User: The target is the CP-type G domain of the small ribosomal subunit biogenesis GTPase RsgA from Chlorobaculum tepidum.

Target sequence: SKEKEQVIVANIDQLVLITSFDDPPFNSRLVDRYLVFAESEKLPLLIVVNKIDLDEEGMVEEDLEVYRQLDCNICLVSAEDGRGIEELRELLRDRVSAFSGHSGVGKSTLINLLVGCEELRTAETSGKTGKGVHTTTSSAMFQLPGGGYVIDTPGIREF

Starting minibinder: MKAFAIYYKTYEGKEFYALGKAKRKDGKEISDEEVEEIKKKFKKFIEENSDFKDDEELKKFVKEFASKLGYEINIYRIRYL

Predicted structure:
């Protein structure tokens, strides 16, 4: 049977999978499939684990053990309290990054924080003028104040 | 060591992936091209030896196969779809 493939916008620098530690629970099957996909496409993958504020005992490291052994690029963040956001910003700086993730992981919240953290992004960057490069799907593109772009694409989630 | 991910679908329609790392036993740095060749040989090996009963047996076979070729392989996860 034919494999389902999702068309990724050409000329991206990296895939960024937004996951959560909890609410919803960490989904290792989805992360694994992204690793397989990224490997096949020769694309760097950044795994962002949101909602680490819910992790009172450091239990996220159990979820991440395999990925750390594989030397995956991992960024732990909390959109709620701001932990890790500056590290994430640096990992995105001057790159074109395709964001993906299931409903509820906080992807839109993170994008809003990343676009909205600079005073210079006020009304003139809100959505319409902040768009940079046209995408090949129903994806939206956002320009980051510190340089780089985020492409919000639901297509990656289907594999 | 270099990380790799393999997706494989057998002629019978079984689908699985494996996540692991490989290195050369002689201590020299392993290249991306070598990893791709290992993945191709792994695919061929699985096609010729599909009579393994579980993940641990598969891991053992892959490790032994790679060792004969001069590589050390660690497999951290195998999942069936």

All structures here, and all verdicts on whether binding rises, falls or holds, are computed rather than measured.

The first round is R79->H. On the binder's third strand, R79 hydrogen-bonds to target S28, lies against the like-charged R29 and forms a salt bridge with D32. What would you expect this to do to binding, if anything?

Model: Probably weaken it, so the starting design remains the template, the best design so far and the base for new substitutions. H79 touches and hydrogen-bonds to target R29 and D32, but the salt bridge and the S28 bond are gone. A short, mostly neutral histidine likely cannot replace arginine's reach and charge.

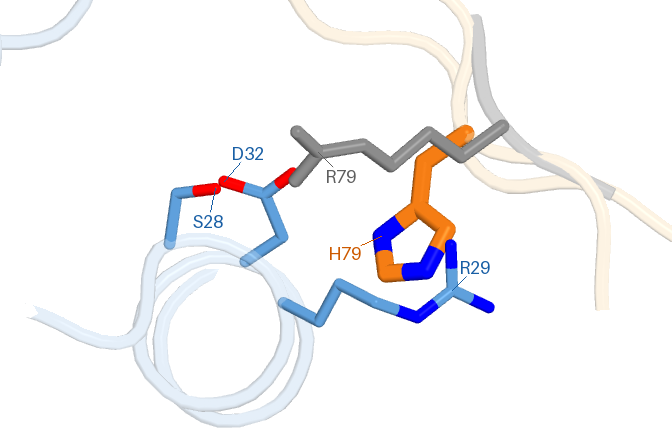
Binder R79->H beside target S28, R29 and D32, with the old side chain gray, the new one orange and target residues blue. Only one of the repeated predictions is pictured each time, with dashes for its possible hydrogen bonds; the description keeps to bonds found in a majority of the models.

User: Next come A3->N, Y7->L and K9->N on the binder's first strand. A3 rests on target L70, Y7 grazes V36, and K9 has no lasting contact. Would you keep this variant or drop it?

Model: Either way; predicted binding hardly shifts, and the template stays. N3 still touches target L70 and hydrogen-bonds to its backbone, L7 meets target F159, and N9 remains free. Binder Y80 gains a backbone hydrogen bond to target R29 while binder K21 loses its bond to target Q69, so gains and losses may cancel.

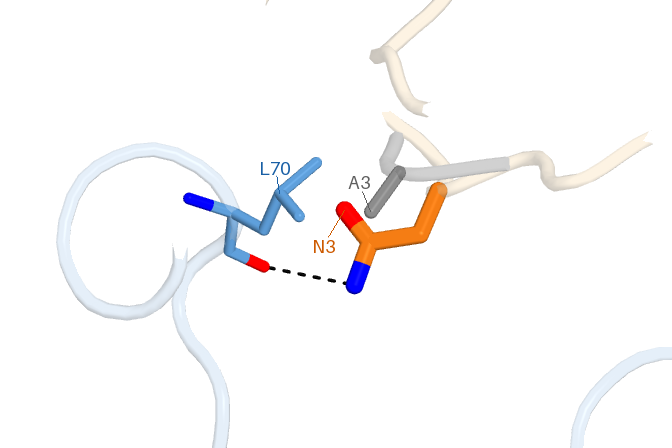
Binder A3->N beside target L70.

User: Can I order A3->S alone, changing the alanine against target L70, without expecting to lose binding?

Model: Yes, binding is predicted to hold steady, which leaves the template unchanged. Serine keeps the contact with target L70 and adds a hydrogen bond to its backbone. That bond may only repay the cost of taking the hydroxyl out of water.

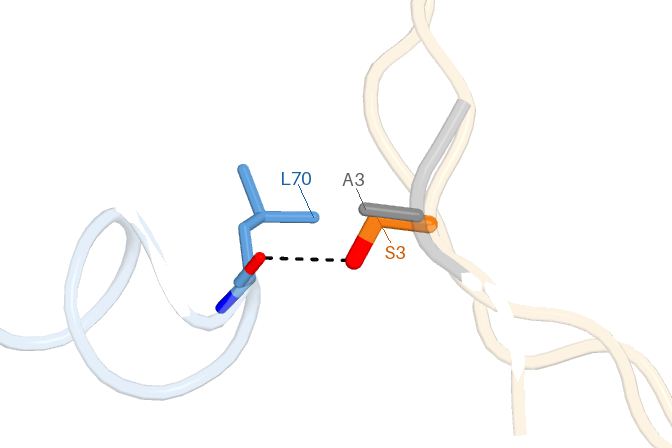
Binder A3->S next to target L70.

User: Should R79->N go into affinity maturation? It replaces the arginine that meets target S28, R29 and D32.

Model: No; it seems to undermine predicted binding severely. N79 touches and hydrogen-bonds to target D32 but no longer reaches S28 or R29, and binder Y17 loses its hold on D32. As with histidine, a neutral hydrogen bond appears to be a poor exchange for the salt bridge.

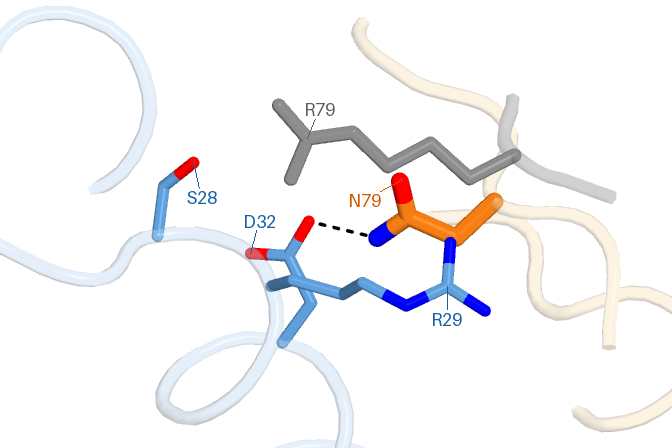
Binder R79->N with target S28, R29 and D32.

User: Does A3->S with K63->E and F65->Y help or hurt? A3 touches target L70, while the other two, on the binder's second helix, have no stable target contact.

Model: Neither, by the prediction, so none is carried forward. S3 again bonds to the backbone of target L70, and E63 and Y65 stay out of the interface. That probably explains why even a charge reversal is tolerated.

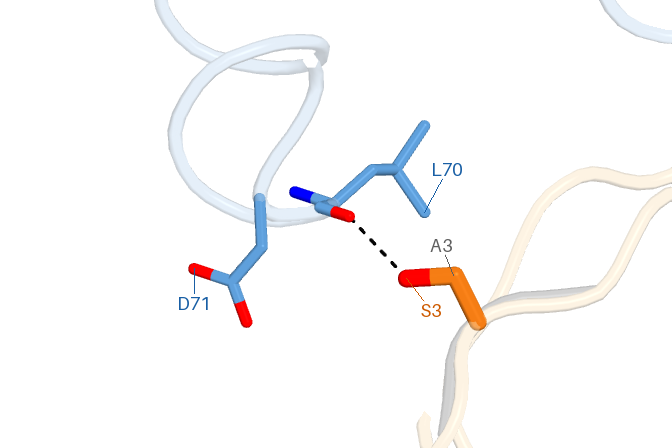
Binder A3->S with target L70 and D71.

User: What would you expect from I6->V? This first-strand isoleucine makes no consistent contact with the target.

Model: Probably slightly stronger binding in the model, and this variant becomes the template. V6 does not engage the target either, but its neighbor A5 now touches target L35. The smaller side chain may let the strand settle a little differently against the target helix.

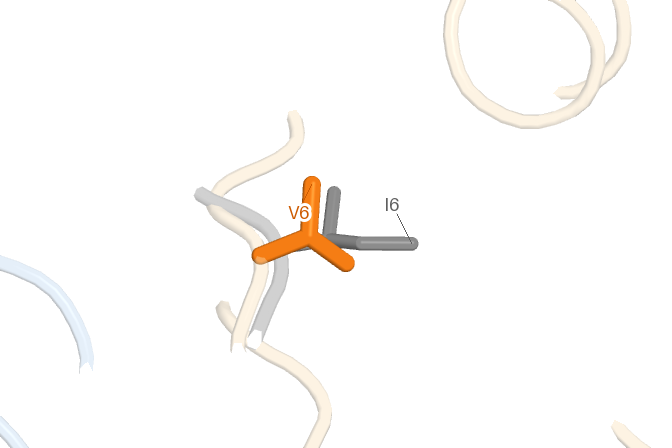
Binder I6->V, with no target residue near enough to draw.

User: Would you keep or drop G20->H with E36->H and R77->K? Binder G20 grazes target L70, and binder E36 pairs with target K42 near the like-charged E39. R77 forms a salt bridge with target D32, leans on V66 and hydrogen-bonds to Y67.

Model: Drop it; predicted binding suffers greatly. The binder can no longer be placed reliably, so new contacts cannot be read. Lysine keeps the charge but may fail to link target D32 and Y67 as arginine's broad guanidinium group does. Either histidine could also be responsible.

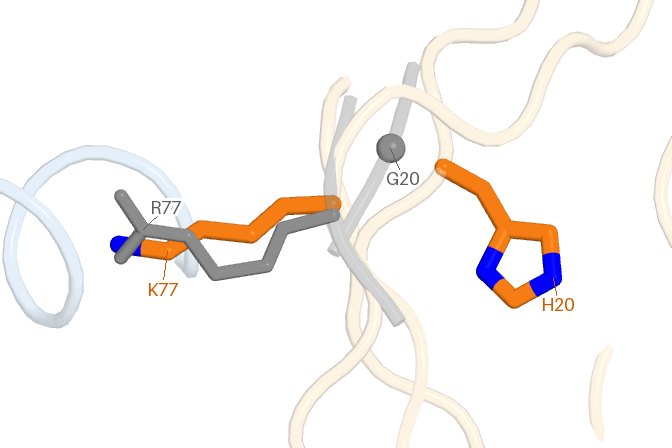
Binder R77->K and G20->H, with the old binder laid onto the new pose and no target residue near enough to draw.

User: Can I order S31->T, K40->E and Y76->L together without expecting a loss? Binder S31, in a loop, and K40, on the first helix, have no regular target partner. Y76, on the third strand, lies against target Q69 and L70.

Model: Yes, modelled binding should stay about level, and the template is unchanged. L76 covers target Q69 and L70 and also reaches V66, suggesting that a nonpolar side chain can serve here without a ring. Elsewhere, binder Y17 gains contact with target R33 but loses its hydrogen bond to D32, and binder K21 lets go of target L70 and D71.

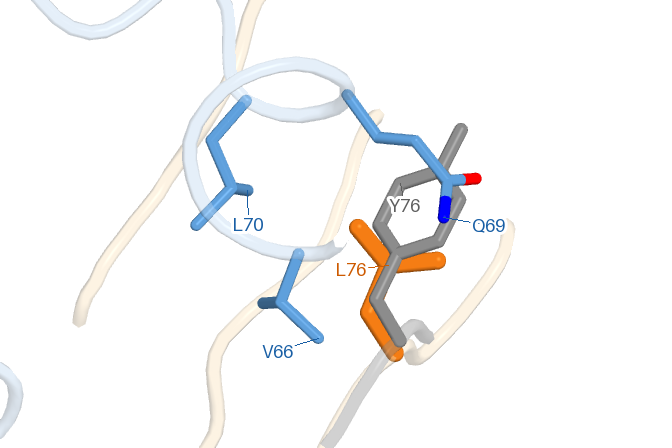
Binder Y76->L with target V66, Q69 and L70.

User: Should A3->H, at the alanine resting on target L70, go into affinity maturation?

Model: No; it is predicted to weaken binding. H3 touches target L70 and bonds to its backbone just as serine and asparagine do, so the contacts don't explain the loss. The ring may simply be too bulky for this site.

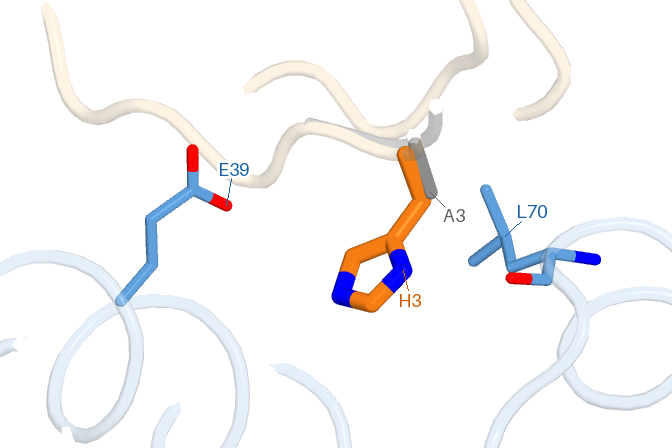
Binder A3->H with target E39 and L70.

User: Does combining F4->S, R79->Y and L81->Y help or hurt? Binder F4 brushes target E39, R79 engages target S28, R29 and D32, and the terminal L81 sits against target F159.

Model: It hurts badly in the prediction, leaving no trustworthy arrangement of the complex. Tyrosine cannot form the salt bridge to target D32, which fits the other losses at binder position 79. Removing F4 might also loosen the binder's fold, and this round cannot separate the three effects.

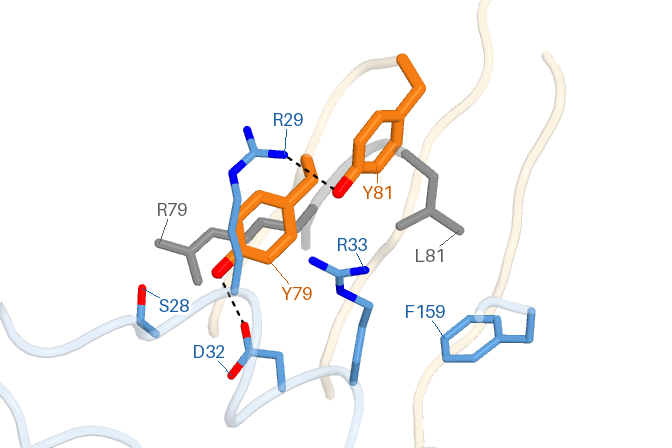
Binder R79->Y and L81->Y with target S28, R29, D32, R33 and F159.

User: What would you expect A5->H, L19->F and R77->V to do? Binder A5 nestles against target L35 and V36, L19 on the second strand touches target D32 and L70, and R77 meets target D32, V66 and Y67.

Model: Probably weaken binding sharply, according to the model, which again finds no dependable placement. Larger side chains at binder positions 5 and 19 may crowd the target helices, while valine lacks the charge and reach of R77. Both variants that replace R77 fare very poorly, though neither isolates it.

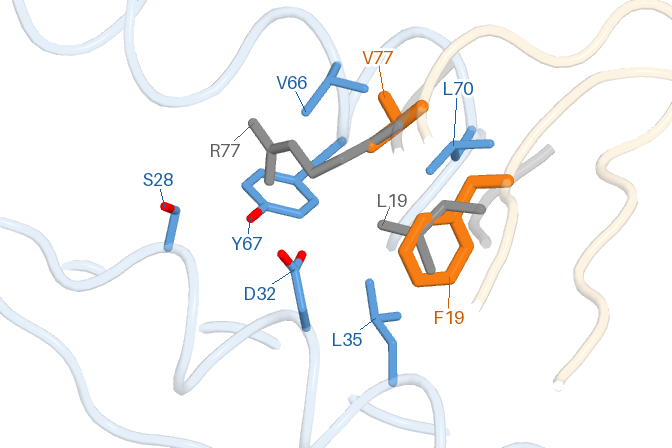
Binder L19->F and R77->V with target S28, D32, L35, V66, Y67 and L70.

User: Would you keep or drop A3->N with T10->D and G20->I? A3 contacts target L70, G20 only skims it, and binder T10 has no settled contact.

Model: Drop it; computed binding suffers. N3 bonds to the backbone of target L70, while D10 and I20 find no steady partner. Binder Y7 and D32 gain contacts with target V36 and K42, respectively, but binder A5, Y17 and L19 lose theirs with target L35, V36 and D32. Since N3 is tolerated in the second round, D10 or I20 may be shifting the sheet.

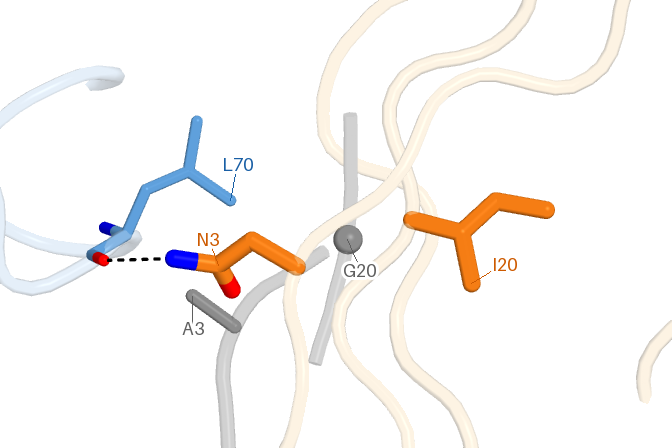
Binder A3->N and G20->I with target L70.

User: Can I order Y17->N, G20->M and L81->Y without expecting to lose binding? Y17, on the binder's second strand, hydrogen-bonds to target D32 and touches D32, V36 and F159. G20 grazes target L70, and L81 rests on F159.

Model: Yes, binding is predicted to improve, and all three enter the template. N17 touches only target V36, M20 hardly reaches L70, and Y81 lies against R33. Binder L19 trades target D32 for L35, a better match for a nonpolar side chain. Removing the bulky Y17 may let the sheet seat more closely, but no single substitution can take the credit.

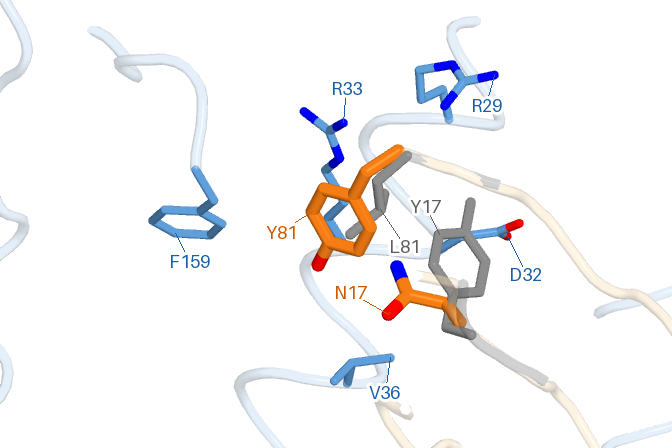
Binder Y17->N and L81->Y with target R29, D32, R33, V36 and F159.

User: Should the reversal Y81->L go into affinity maturation? It removes the tyrosine lying against target R33.

Model: Optional; predicted binding seems unaffected, and the template keeps Y81. L81 only brushes target R33, and binder L19 loses target L35, so neither contact looks essential. The previous gain therefore probably comes from N17, M20 or both.

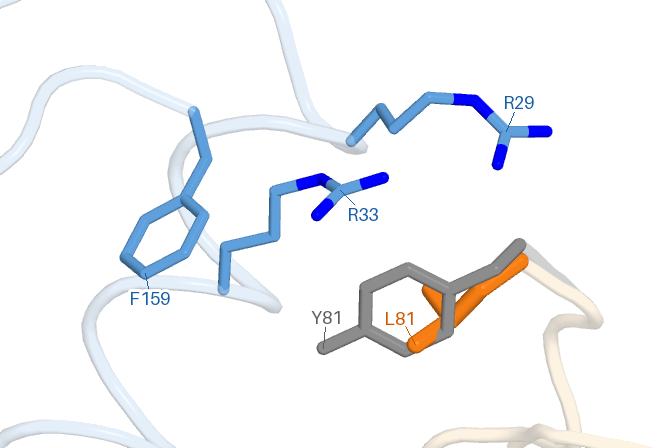
Binder Y81->L with target R29, R33 and F159.

User: Does Y7->L with F42->L and S50->V help or hurt? Y7 skims target V36, while binder F42, on the first helix, and S50, in a loop, have no persistent target contact.

Model: Neither, as modelled, so the template stands. L7 also just skims target V36, and L42 and V50 remain uninvolved. Binder Y81 picks up target R29, and binder K39 leans on target E39 but nears the like-charged K42. These substitutions are probably too peripheral to matter much.

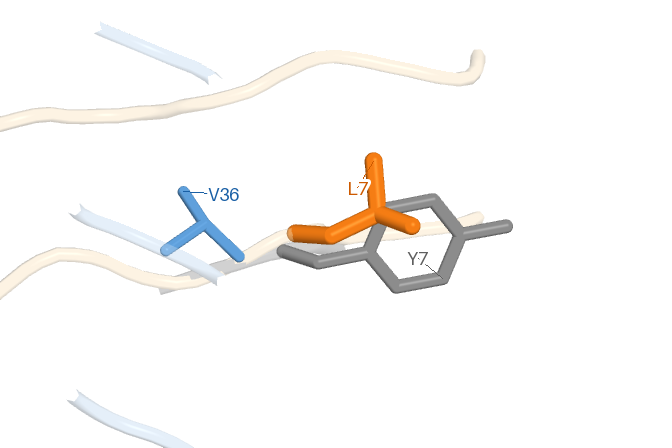
Binder Y7->L beside target V36.

User: What would you expect from A3->S, Y7->L and Y81->L together? In the template, A3 rests on target L70, Y7 grazes V36 and Y81 lies against R33.

Model: Probably a slight strengthening of predicted binding, making this the template. S3 adds its hydrogen bond to the backbone of target L70, while L7 and L81 lightly touch target V36 and R29. Each substitution has appeared in a neutral round, so the small gain may depend on the combination or on the changed template. The contacts don't settle which.

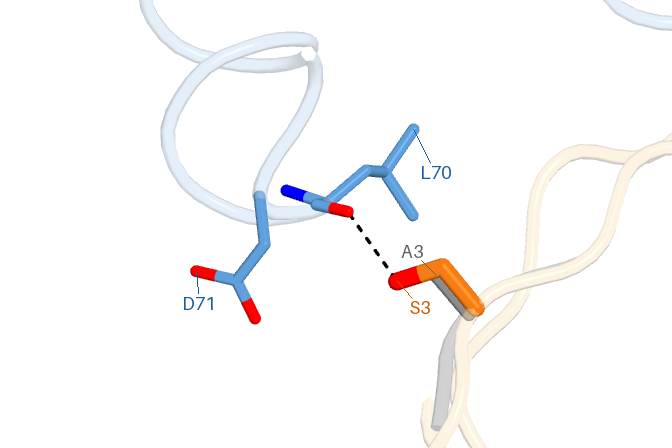
Binder A3->S near target L70 and D71.

User: Which design is best overall, and what does this target want from a binder?

Model: The best is that latest template: MKSFAVLYKTYEGKEFNALMKAKRKDGKEISDEEVEEIKKKFKKFIEENSDFKDDEELKKFVKEFASKLGYEINIYRIRYL

It carries A3->S, I6->V, Y7->L, Y17->N and G20->M. It is predicted to bind far better than the start, with a confidently modelled interface.

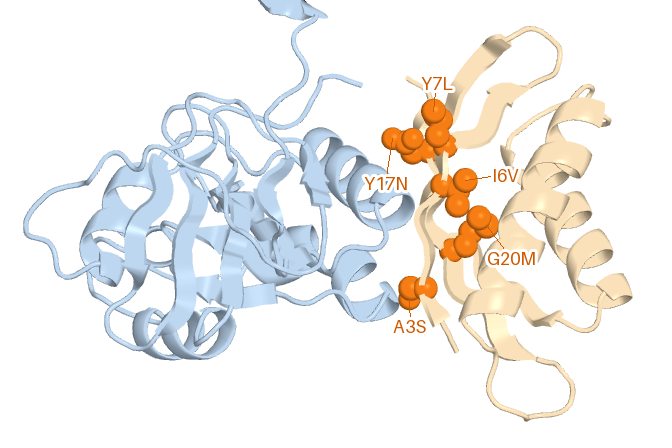
The whole final complex, with the target pale blue, the binder pale orange and side chains that differ from the start as orange spheres.

The predictions favor a sheet laid across the target's helices, with two arginines converging on target D32. Binder R79, which also reaches target S28 and R29, has the clearest support. R77, which reaches target V66 and Y67, looks important too, though that evidence comes from combined substitutions.

Around them, the favored design sets a small A5 and an aliphatic L19 against the nonpolar surface of target L35, V36 and L70. Binder position 3 suits alanine or serine, and position 76 accepts tyrosine or leucine over target Q69 and L70. N17 and M20 are favored as a pair. Binder K21, E36 and K39 form salt bridges with target D71, K42 and E39, respectively, though none is tested alone.

The predictions argue against shorter or neutral replacements for R79 and against histidine at position 3. Less certainly, they also discourage replacing R77 or adding bulk at binder positions 5 and 19.